# Editing a minibinder against a Ferrimonas N-acetyltransferase domain

The starting design was a helical minibinder of 69 residues, set against an N-acetyltransferase domain-containing protein from Ferrimonas.

Target sequence: MTTLSWQQGTIEQVVALSQRIPEFDQPYGAEVYRHRLASVPHLIQIGYSDGEAAGFKVGYALSDDTFYSWMGGVLPQGRGTGMAQHLLEAQESWAVQQGYSLLQVKSRNRYPAMLRLLLRNGYQITRCEDKGEGTLDHRIHFEKTLKN

Starting binder sequence: DEKTEKYIESILEKAKGLKTKEELKKFFKKQGLDEDDGLKEVLEEYKKTKNPYEALKEFIYKNKKKLFQ

Backbone model:
């Protein structure tokens, strides 16, 4: 039986975890996170599987009513445990408590597990953006209206 | 403002060693600049300048408000 939990964390914890995720070929350094988050309300989540850090999720406010899920990932050993679902639900609950009415997320065609996760959780596709690097790199825009 | 200019200067200082298109792409993504249409735009600048550093500099200053508020 796997026990999942999460806590608010630090940029340094996110950077360390991101370096251990194989899909991230150019993970951001701490300065990117510091600069992006410094002037906006934000949430840094660290997910734990049986007490071991195994995932993260970072979002920040786009406006008073819209929250944006900017970065996230799950270590290989945390996959198949429900970690991505756990962090998504926690982020949504937190965003509702903070007063946000809309949650936006971007993903790419190359990440089908994340696309499936978003769709089954009620996110709707609002745009497919051609980045010029082929269809797998297309940026898929999602959003969900949050309800109290 | 002054913190933003110092951050931009640090990015550009690191970029002075870039020699190839592929090095520019990797660096660009690592700096978190590949949001919206950023990669497409900086590669168009590269076509004009033939210089990774100059392409990045042009991109950053054209998009400064959008990137750094």

The binder met the target largely through an acidic loop between its second and third helices. In that loop, Asp34 formed a salt bridge with target Lys131 and Glu35 with target Arg36, while Asp36 and Asp37 lay near the similarly charged target Glu129. Backbone hydrogen bonds linked binder Gly32, Asp34 and Asp36 to target Arg36, Arg139 and Lys131, respectively. Outside the loop, binder Tyr7 and Phe68 rested against target His35, and binder Lys25 and Leu39 met target Glu133.

All structures and binding effects described here came from computation, not measurement. Each candidate was made from the best design so far, the current lead, and compared with it.

## 1. D34Y

With D34Y, predicted binding suffered. Binder Asp34 had paired with target Lys131 and made a backbone hydrogen bond to target Arg139, whereas the tyrosine candidate could not be placed reliably. A bulky, neutral ring probably suited this basic patch less well than a small carboxylate.

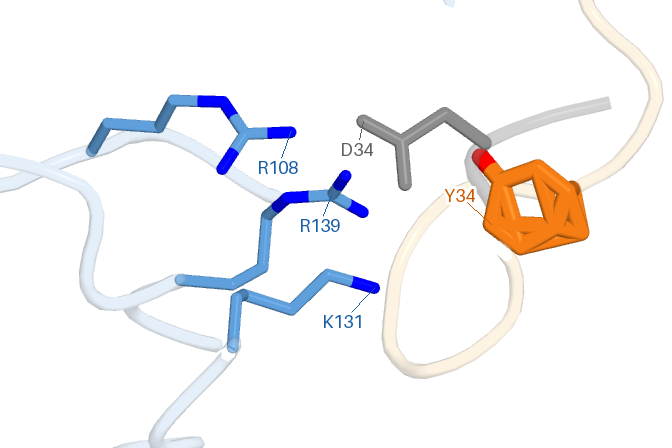
D34Y, laid onto the earlier design's pose, near target Arg108, Lys131 and Arg139, with the old side chain gray, the new one orange and target residues blue. Dashes in these pictures mark polar contacts in a single prediction; a bond that most other predictions lack is treated as absent in the text.

## 2. D36R

The candidate carrying D36R was predicted to bind more tightly and became the current lead. At this loop position, aspartate had sat near target Glu129 and made a backbone hydrogen bond to target Lys131. Arginine had a like-charged neighbour of its own, target Arg36, so charge relief was an incomplete explanation. The benefit may have come next door, where binder Glu35 gained a hydrogen bond to target Tyr28 and settled against that ring and target Trp70, although binder Gly32 lost its backbone bond.

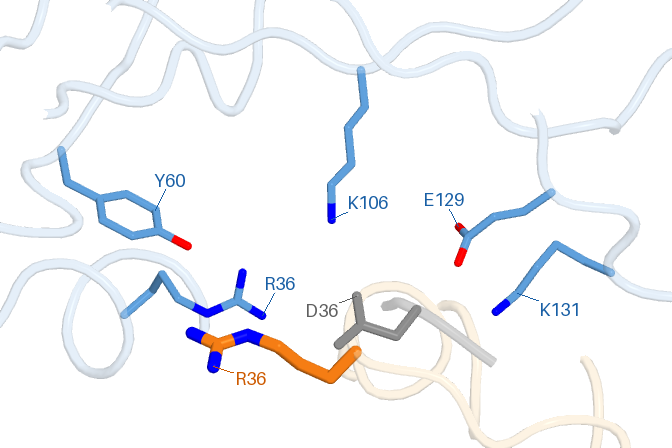
D36R with target Arg36, Tyr60, Lys106, Glu129 and Lys131.

## 3. R36A

With R36A, the binder was predicted to hold the target far less firmly. Alanine removed the like-charge pairing between binder Arg36 and target Arg36, yet no dependable complex emerged. Since alanine also lacked the original negative charge, arginine's length or positive charge seemed to contribute something of its own.

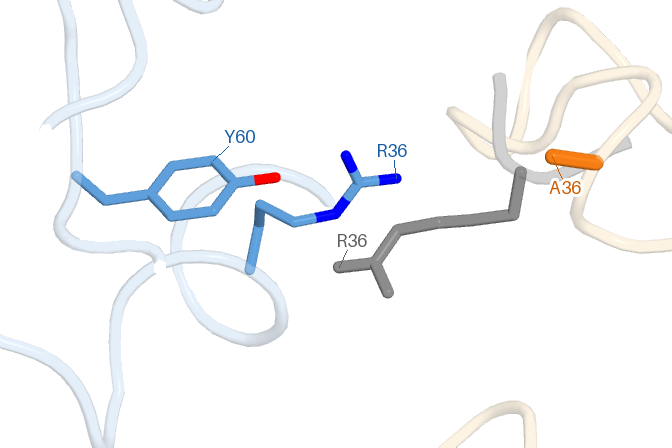
R36A with target Arg36 and Tyr60.

## 4. K26E

What K26E did was sharply reduce predicted binding. Lys26, in the binder's second helix, had only grazed target Gln26, and with glutamate the binding mode became uncertain. So light a contact hardly explained the loss, though an acid may have been unwelcome near target Asp25.

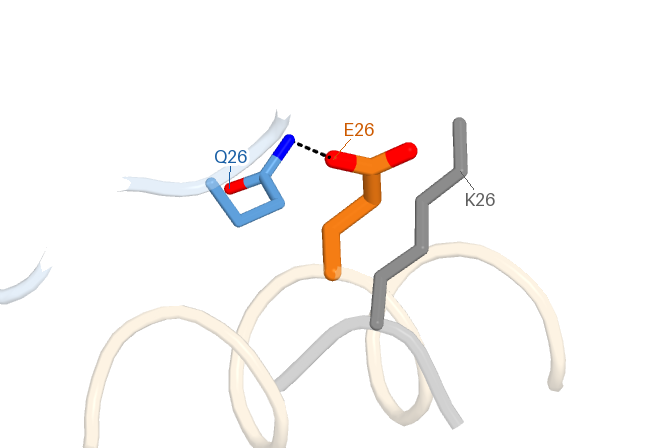
K26E with target Gln26.

## 5. R36P

In our computational screen, R36P was predicted to weaken binding. Binder Arg36 had lain near target Arg36, while the proline candidate had no trustworthy placement. Proline restricts the backbone and, like alanine, lacks arginine's reach and charge, any of which could have mattered in this loop.

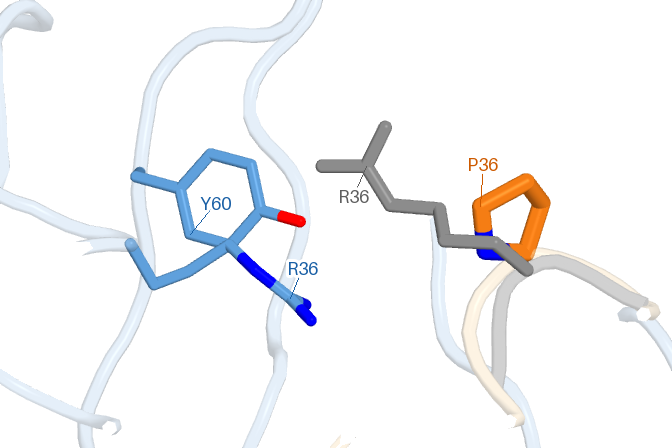
R36P with target Arg36 and Tyr60.

## 6. E35R

As for E35R, predicted binding suffered badly. Glu35, in the binder's loop, had lain against target Tyr28 and Trp70 and hydrogen-bonded to both, with a salt bridge to target Arg36 and a backbone bond to target Arg139. No convincing complex was obtained with arginine, which presumably brought repulsion to a site arranged to receive a carboxylate.

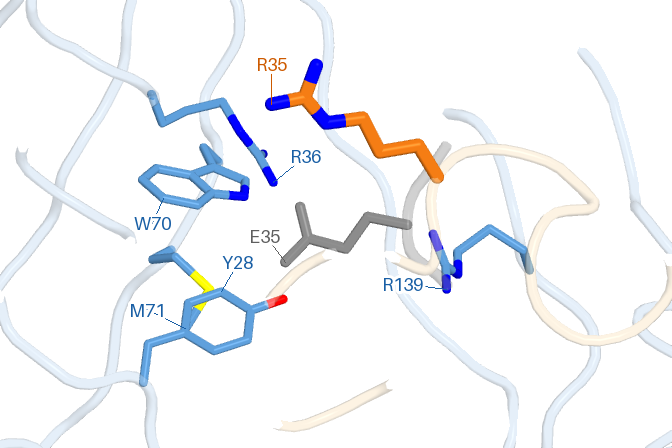
E35R with target Tyr28, Arg36, Trp70, Met71 and Arg139.

## 7. K30Y

K30Y gave a binder predicted to be much looser than the current lead. Lys30, in the binder's second helix, had hydrogen-bonded to the backbone of target Pro27, and the tyrosine candidate found no well-defined position. A flexible amine can readily reach a backbone carbonyl, which a rigid ring may have been unable to do.

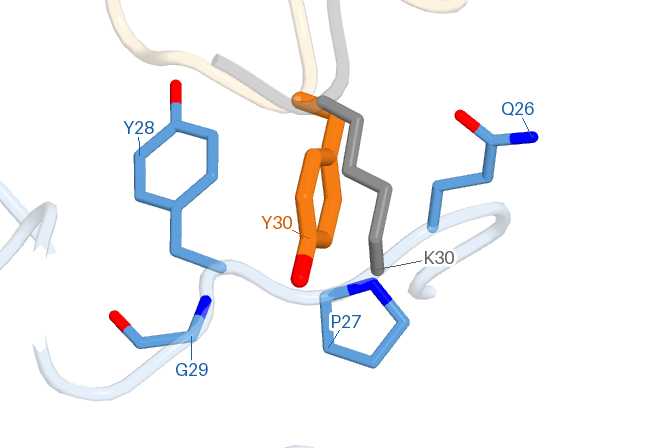
K30Y with target Gln26, Pro27, Tyr28 and Gly29.

## 8. D37F

With D37F, the binder was predicted to hold the target more firmly, and this candidate became the current lead. The loop aspartate had by then formed a salt bridge with target Lys131, whereas phenylalanine only brushed target Lys131 and Arg139.

The surroundings changed as well. Binder Arg36 and Leu39 gained backbone hydrogen bonds to target Lys131 and Glu133, respectively, and binder Glu35 traded its packing against target Tyr28 and Trp70, and its bond to Tyr28, for a bond to target Tyr68. The gain therefore seemed to come from a reseated loop more than from burial of the ring.

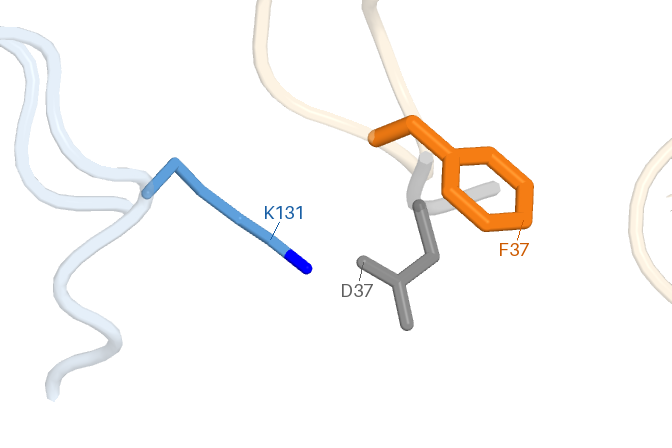
D37F with target Lys131.

## 9. Q31A

Q31A left predicted binding essentially as it was, and the current lead was retained. Glutamine and alanine at this position in the binder's second helix both made only glancing contact with target Val32, suggesting that the amide was dispensable. Binder Asp34 gained a hydrogen bond to target Tyr28, while binder Lys30 lost its bond to target Pro27.

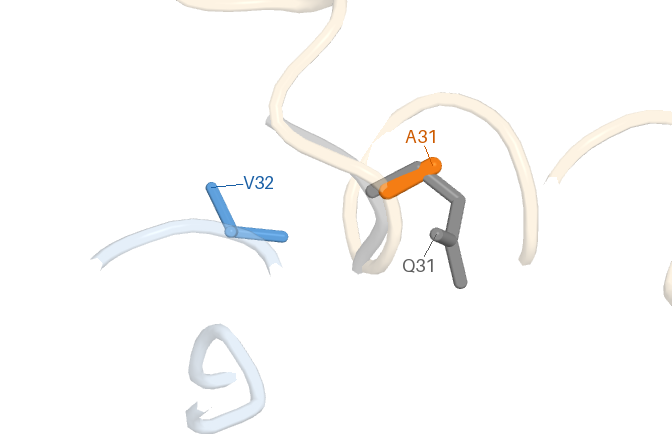
Q31A with target Val32.

## 10. G32I

In the screen, G32I was predicted to weaken binding greatly. Gly32, in the binder's loop, had lightly touched target Tyr28 and Arg36, but the isoleucine candidate could not be positioned with confidence. A branched side chain may have crowded the target or prevented a turn that glycine allowed.

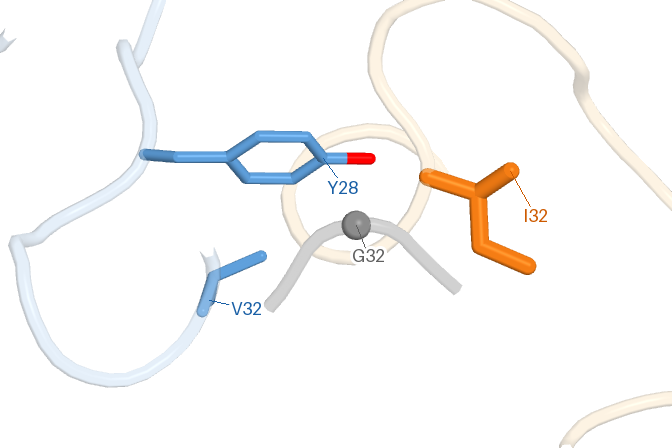
G32I with target Tyr28 and Val32.

## 11. K26H

In the case of K26H, predicted binding declined. Binder Lys26 now rested against target Gln26, and histidine kept that contact while adding a hydrogen bond, so the contacts did not explain the result. Both glutamate and the largely neutral histidine gave up a positive charge near target Asp25, which may have been the common cause.

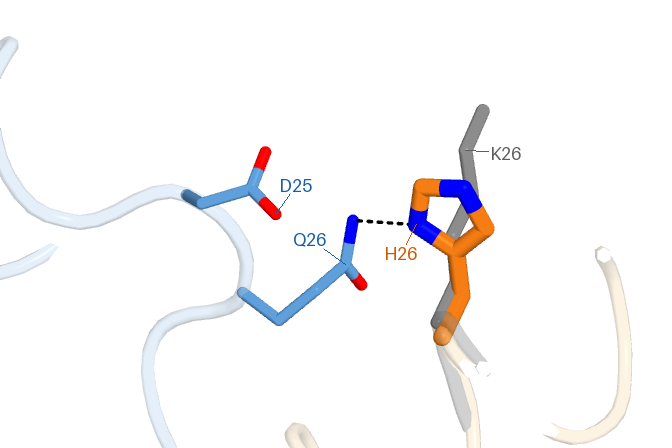
K26H with target Asp25 and Gln26.

## 12. K14R

K14R produced a binder predicted to be far tighter, and it became the current lead. Lys14, in the binder's first helix, had made no persistent contact, whereas arginine lay against target Glu31 and formed a salt bridge with it. Its longer reach and broad guanidinium group probably secured a pairing that lysine could not.

In the loop, binder Glu35 left target Tyr68 and again packed against and bonded to target Tyr28. The like-charge contact between binder Arg36 and target Arg36 also disappeared.

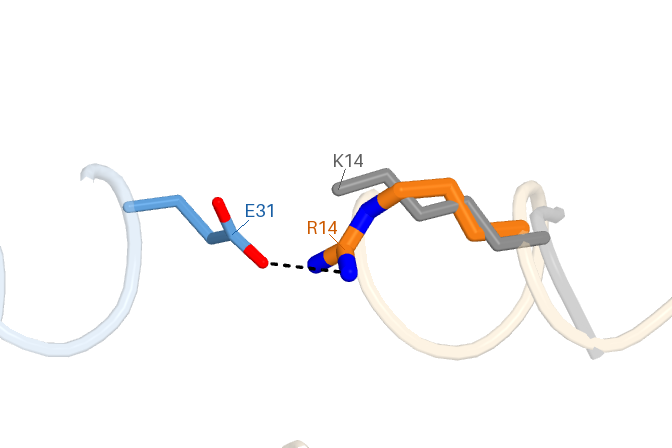
K14R with target Glu31.

## 13. F68T

With F68T, the binder was predicted to hold the target much less firmly. Phe68, in the binder's fourth helix, had only skimmed target His35, and threonine made no lasting contact. Binder Glu35 shifted from target Tyr28 to target Tyr68, and binder Phe37 lost the backbone hydrogen bond it had come to make with target Arg139. These distant changes suggested that the ring helped set the binder's shape or orientation.

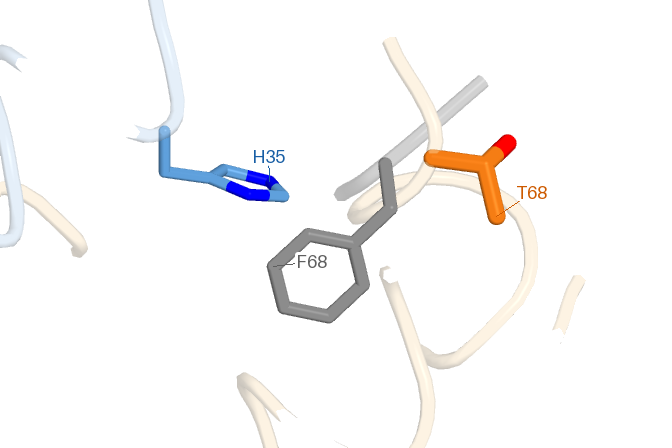
F68T with target His35.

## 14. G38D

The effect of G38D was to reduce predicted binding steeply. Gly38, in the binder's loop, had sat lightly against target Lys131, Glu133 and Arg139. Aspartate gained a salt bridge with Lys131, but binder Phe37 and Leu39 lost their backbone bonds to Arg139 and Glu133, and binder Lys30 lost its bond to target Pro27. The new ion pair apparently came at the cost of the loop's close fit.

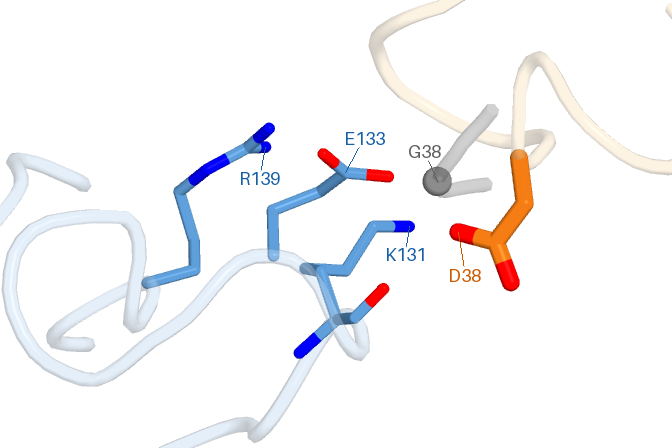
G38D with target Lys131, Glu133 and Arg139.

## 15. E35Y

Our screen predicted that E35Y would weaken binding severely. Binder Glu35 had engaged target Tyr28, Trp70 and Arg36, with its backbone now bonded to target Lys106. Tyrosine lay against target Tyr68, Trp70 and Lys106 and hydrogen-bonded to Tyr68, but the salt bridge and the original hydrogen bonds were gone, as was the backbone bond of binder Phe37. Together with the arginine result, this implied that the site needed a carboxylate despite its aromatic lining.

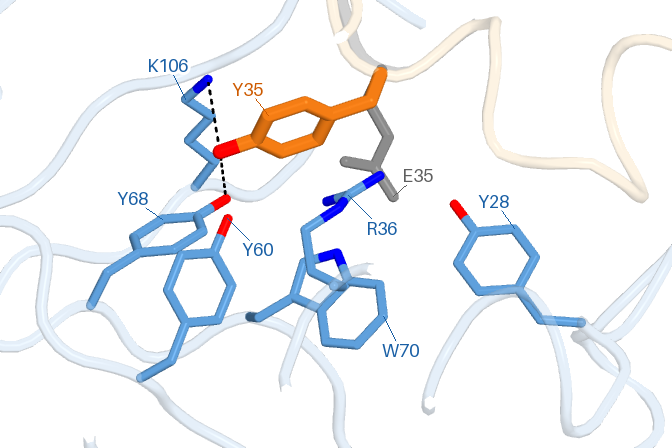
E35Y with target Tyr28, Arg36, Tyr60, Tyr68, Trp70 and Lys106.

## 16. G38E

With G38E, predicted binding suffered heavily. Where binder Gly38 had lightly met target Lys131, Glu133 and Arg139, glutamate merely grazed Lys131. As with aspartate, the backbone bonds of binder Phe37 and Leu39 were lost. The position probably had little room for a side chain, although only acidic replacements were tested.

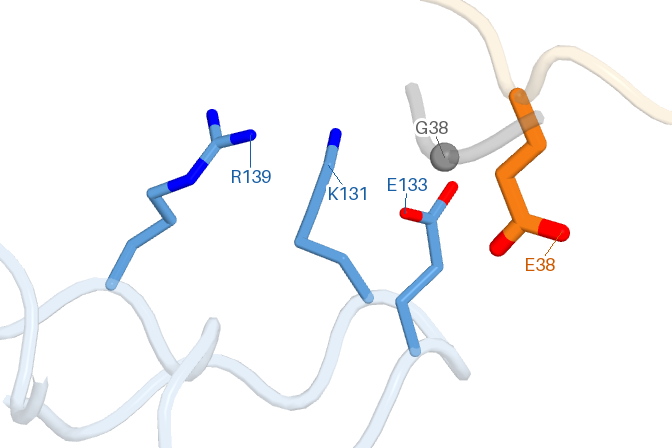
G38E with target Lys131, Glu133 and Arg139.

## 17. D34V

The D34V candidate was predicted to be a far looser binder than the current lead. By this stage, binder Asp34 paired with target Arg108 while keeping its backbone bond to target Arg139. Valine yielded no credible arrangement of the complex. Like tyrosine, it removed the negative charge, which suggested that this basic patch favored an acid.

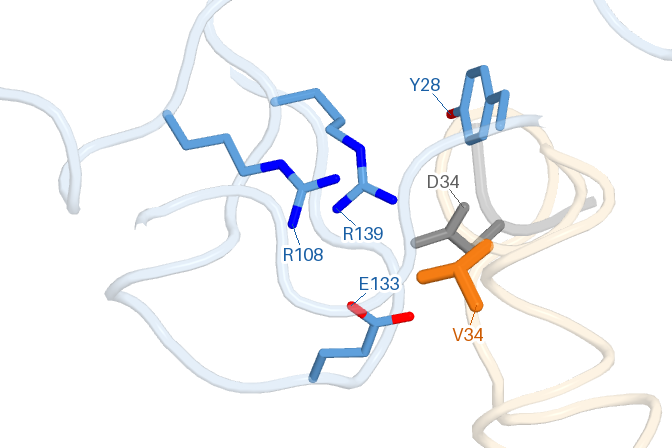
D34V with target Tyr28, Arg108, Glu133 and Arg139.

## 18. Q31L

With Q31L, the binder's predicted hold on the target was far weaker. Binder Gln31 had made only slight contact with target Glu31 and Val32, and the leucine candidate's placement was unresolved. Because alanine had been tolerated, loss of the amide was an unlikely cause; leucine's branched, hydrophobic bulk may have fitted poorly.

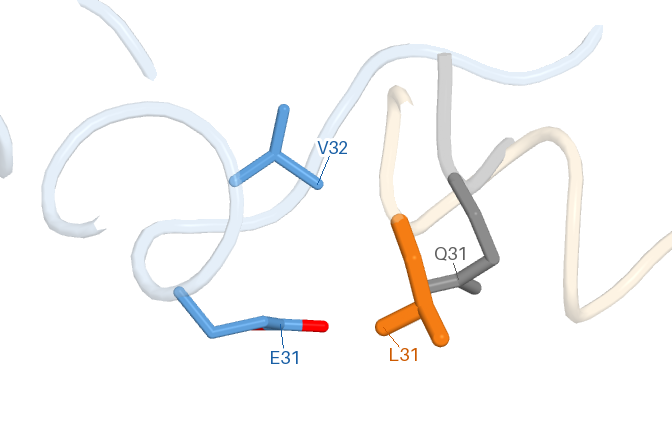
Q31L with target Glu31 and Val32.

## 19. Y7W

What Y7W did was reduce predicted binding markedly. At this position in the binder's first helix, tyrosine and tryptophan both rested against target His35. However, binder Arg14 no longer packed against target Glu31, and binder Phe37 lost its backbone bond to target Arg139. The larger ring may have nudged the binder out of its seat.

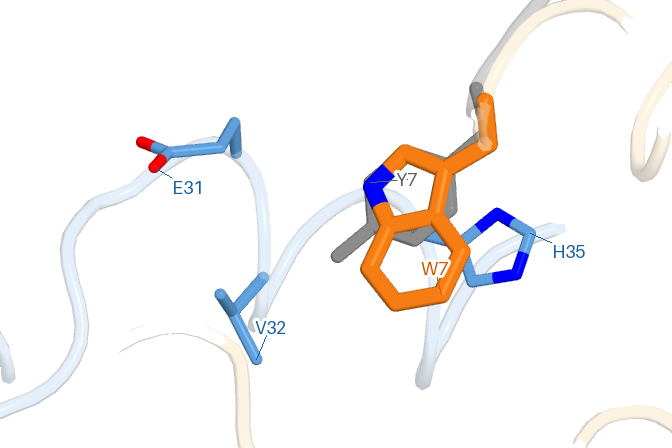
Y7W with target Glu31, Val32 and His35.

## The final design and what the target favored

The best design overall was candidate 12, which carried K14R/D36R/D37F. It was predicted to bind far more strongly than the starting design, and its interface was modelled with confidence.

Final binder sequence: DEKTEKYIESILERAKGLKTKEELKKFFKKQGLDERFGLKEVLEEYKKTKNPYEALKEFIYKNKKKLFQ

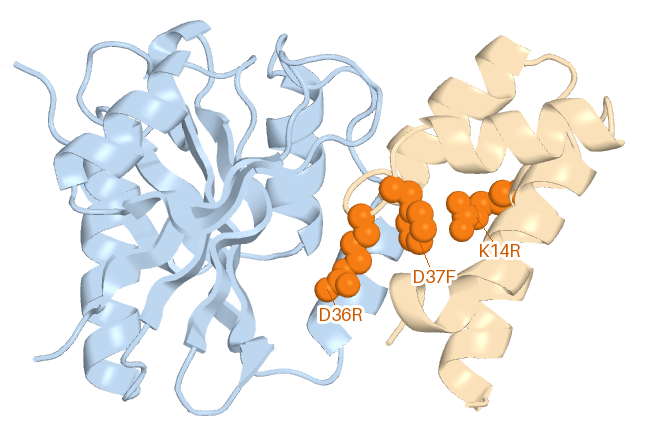
The final complex, with the target pale blue, the binder pale orange and the side chains that differ from the start as orange spheres.

The predictions favored an interface centred on the binder's loop and anchored by acidic side chains. Binder Glu35 lay against target Tyr28 and Trp70 while pairing with target Arg36, and binder Asp34 paired with target Arg108. Further along, binder Arg36, Phe37 and Leu39 made backbone hydrogen bonds to target Lys131, Arg139 and Glu133, respectively. Arginine at binder position 36 and phenylalanine at 37 were preferred to aspartate, probably for how they seated this stretch, and glycine was preferred at 32 and 38.

On the binder's helices, the predictions favored positive charge facing the target's acidic and polar edge: Arg14 at target Glu31, Lys26 at target Gln26, Lys29 at target Asp25 (a pairing never tested by an edit), and Lys30 at the backbone of target Pro27. Near target His35, they favored keeping binder Tyr7 and Phe68, while binder position 31 accepted glutamine or alanine.

The edits to avoid, by these predictions, were those that removed the acids at binder positions 34 and 35, replaced the basic residues at 26, 30 or 36, added side chains to the loop glycines, placed leucine at 31, enlarged the ring at 7 or removed it at 68. A new salt bridge or extra packing was not expected to pay when it cost the loop its backbone hydrogen bonds.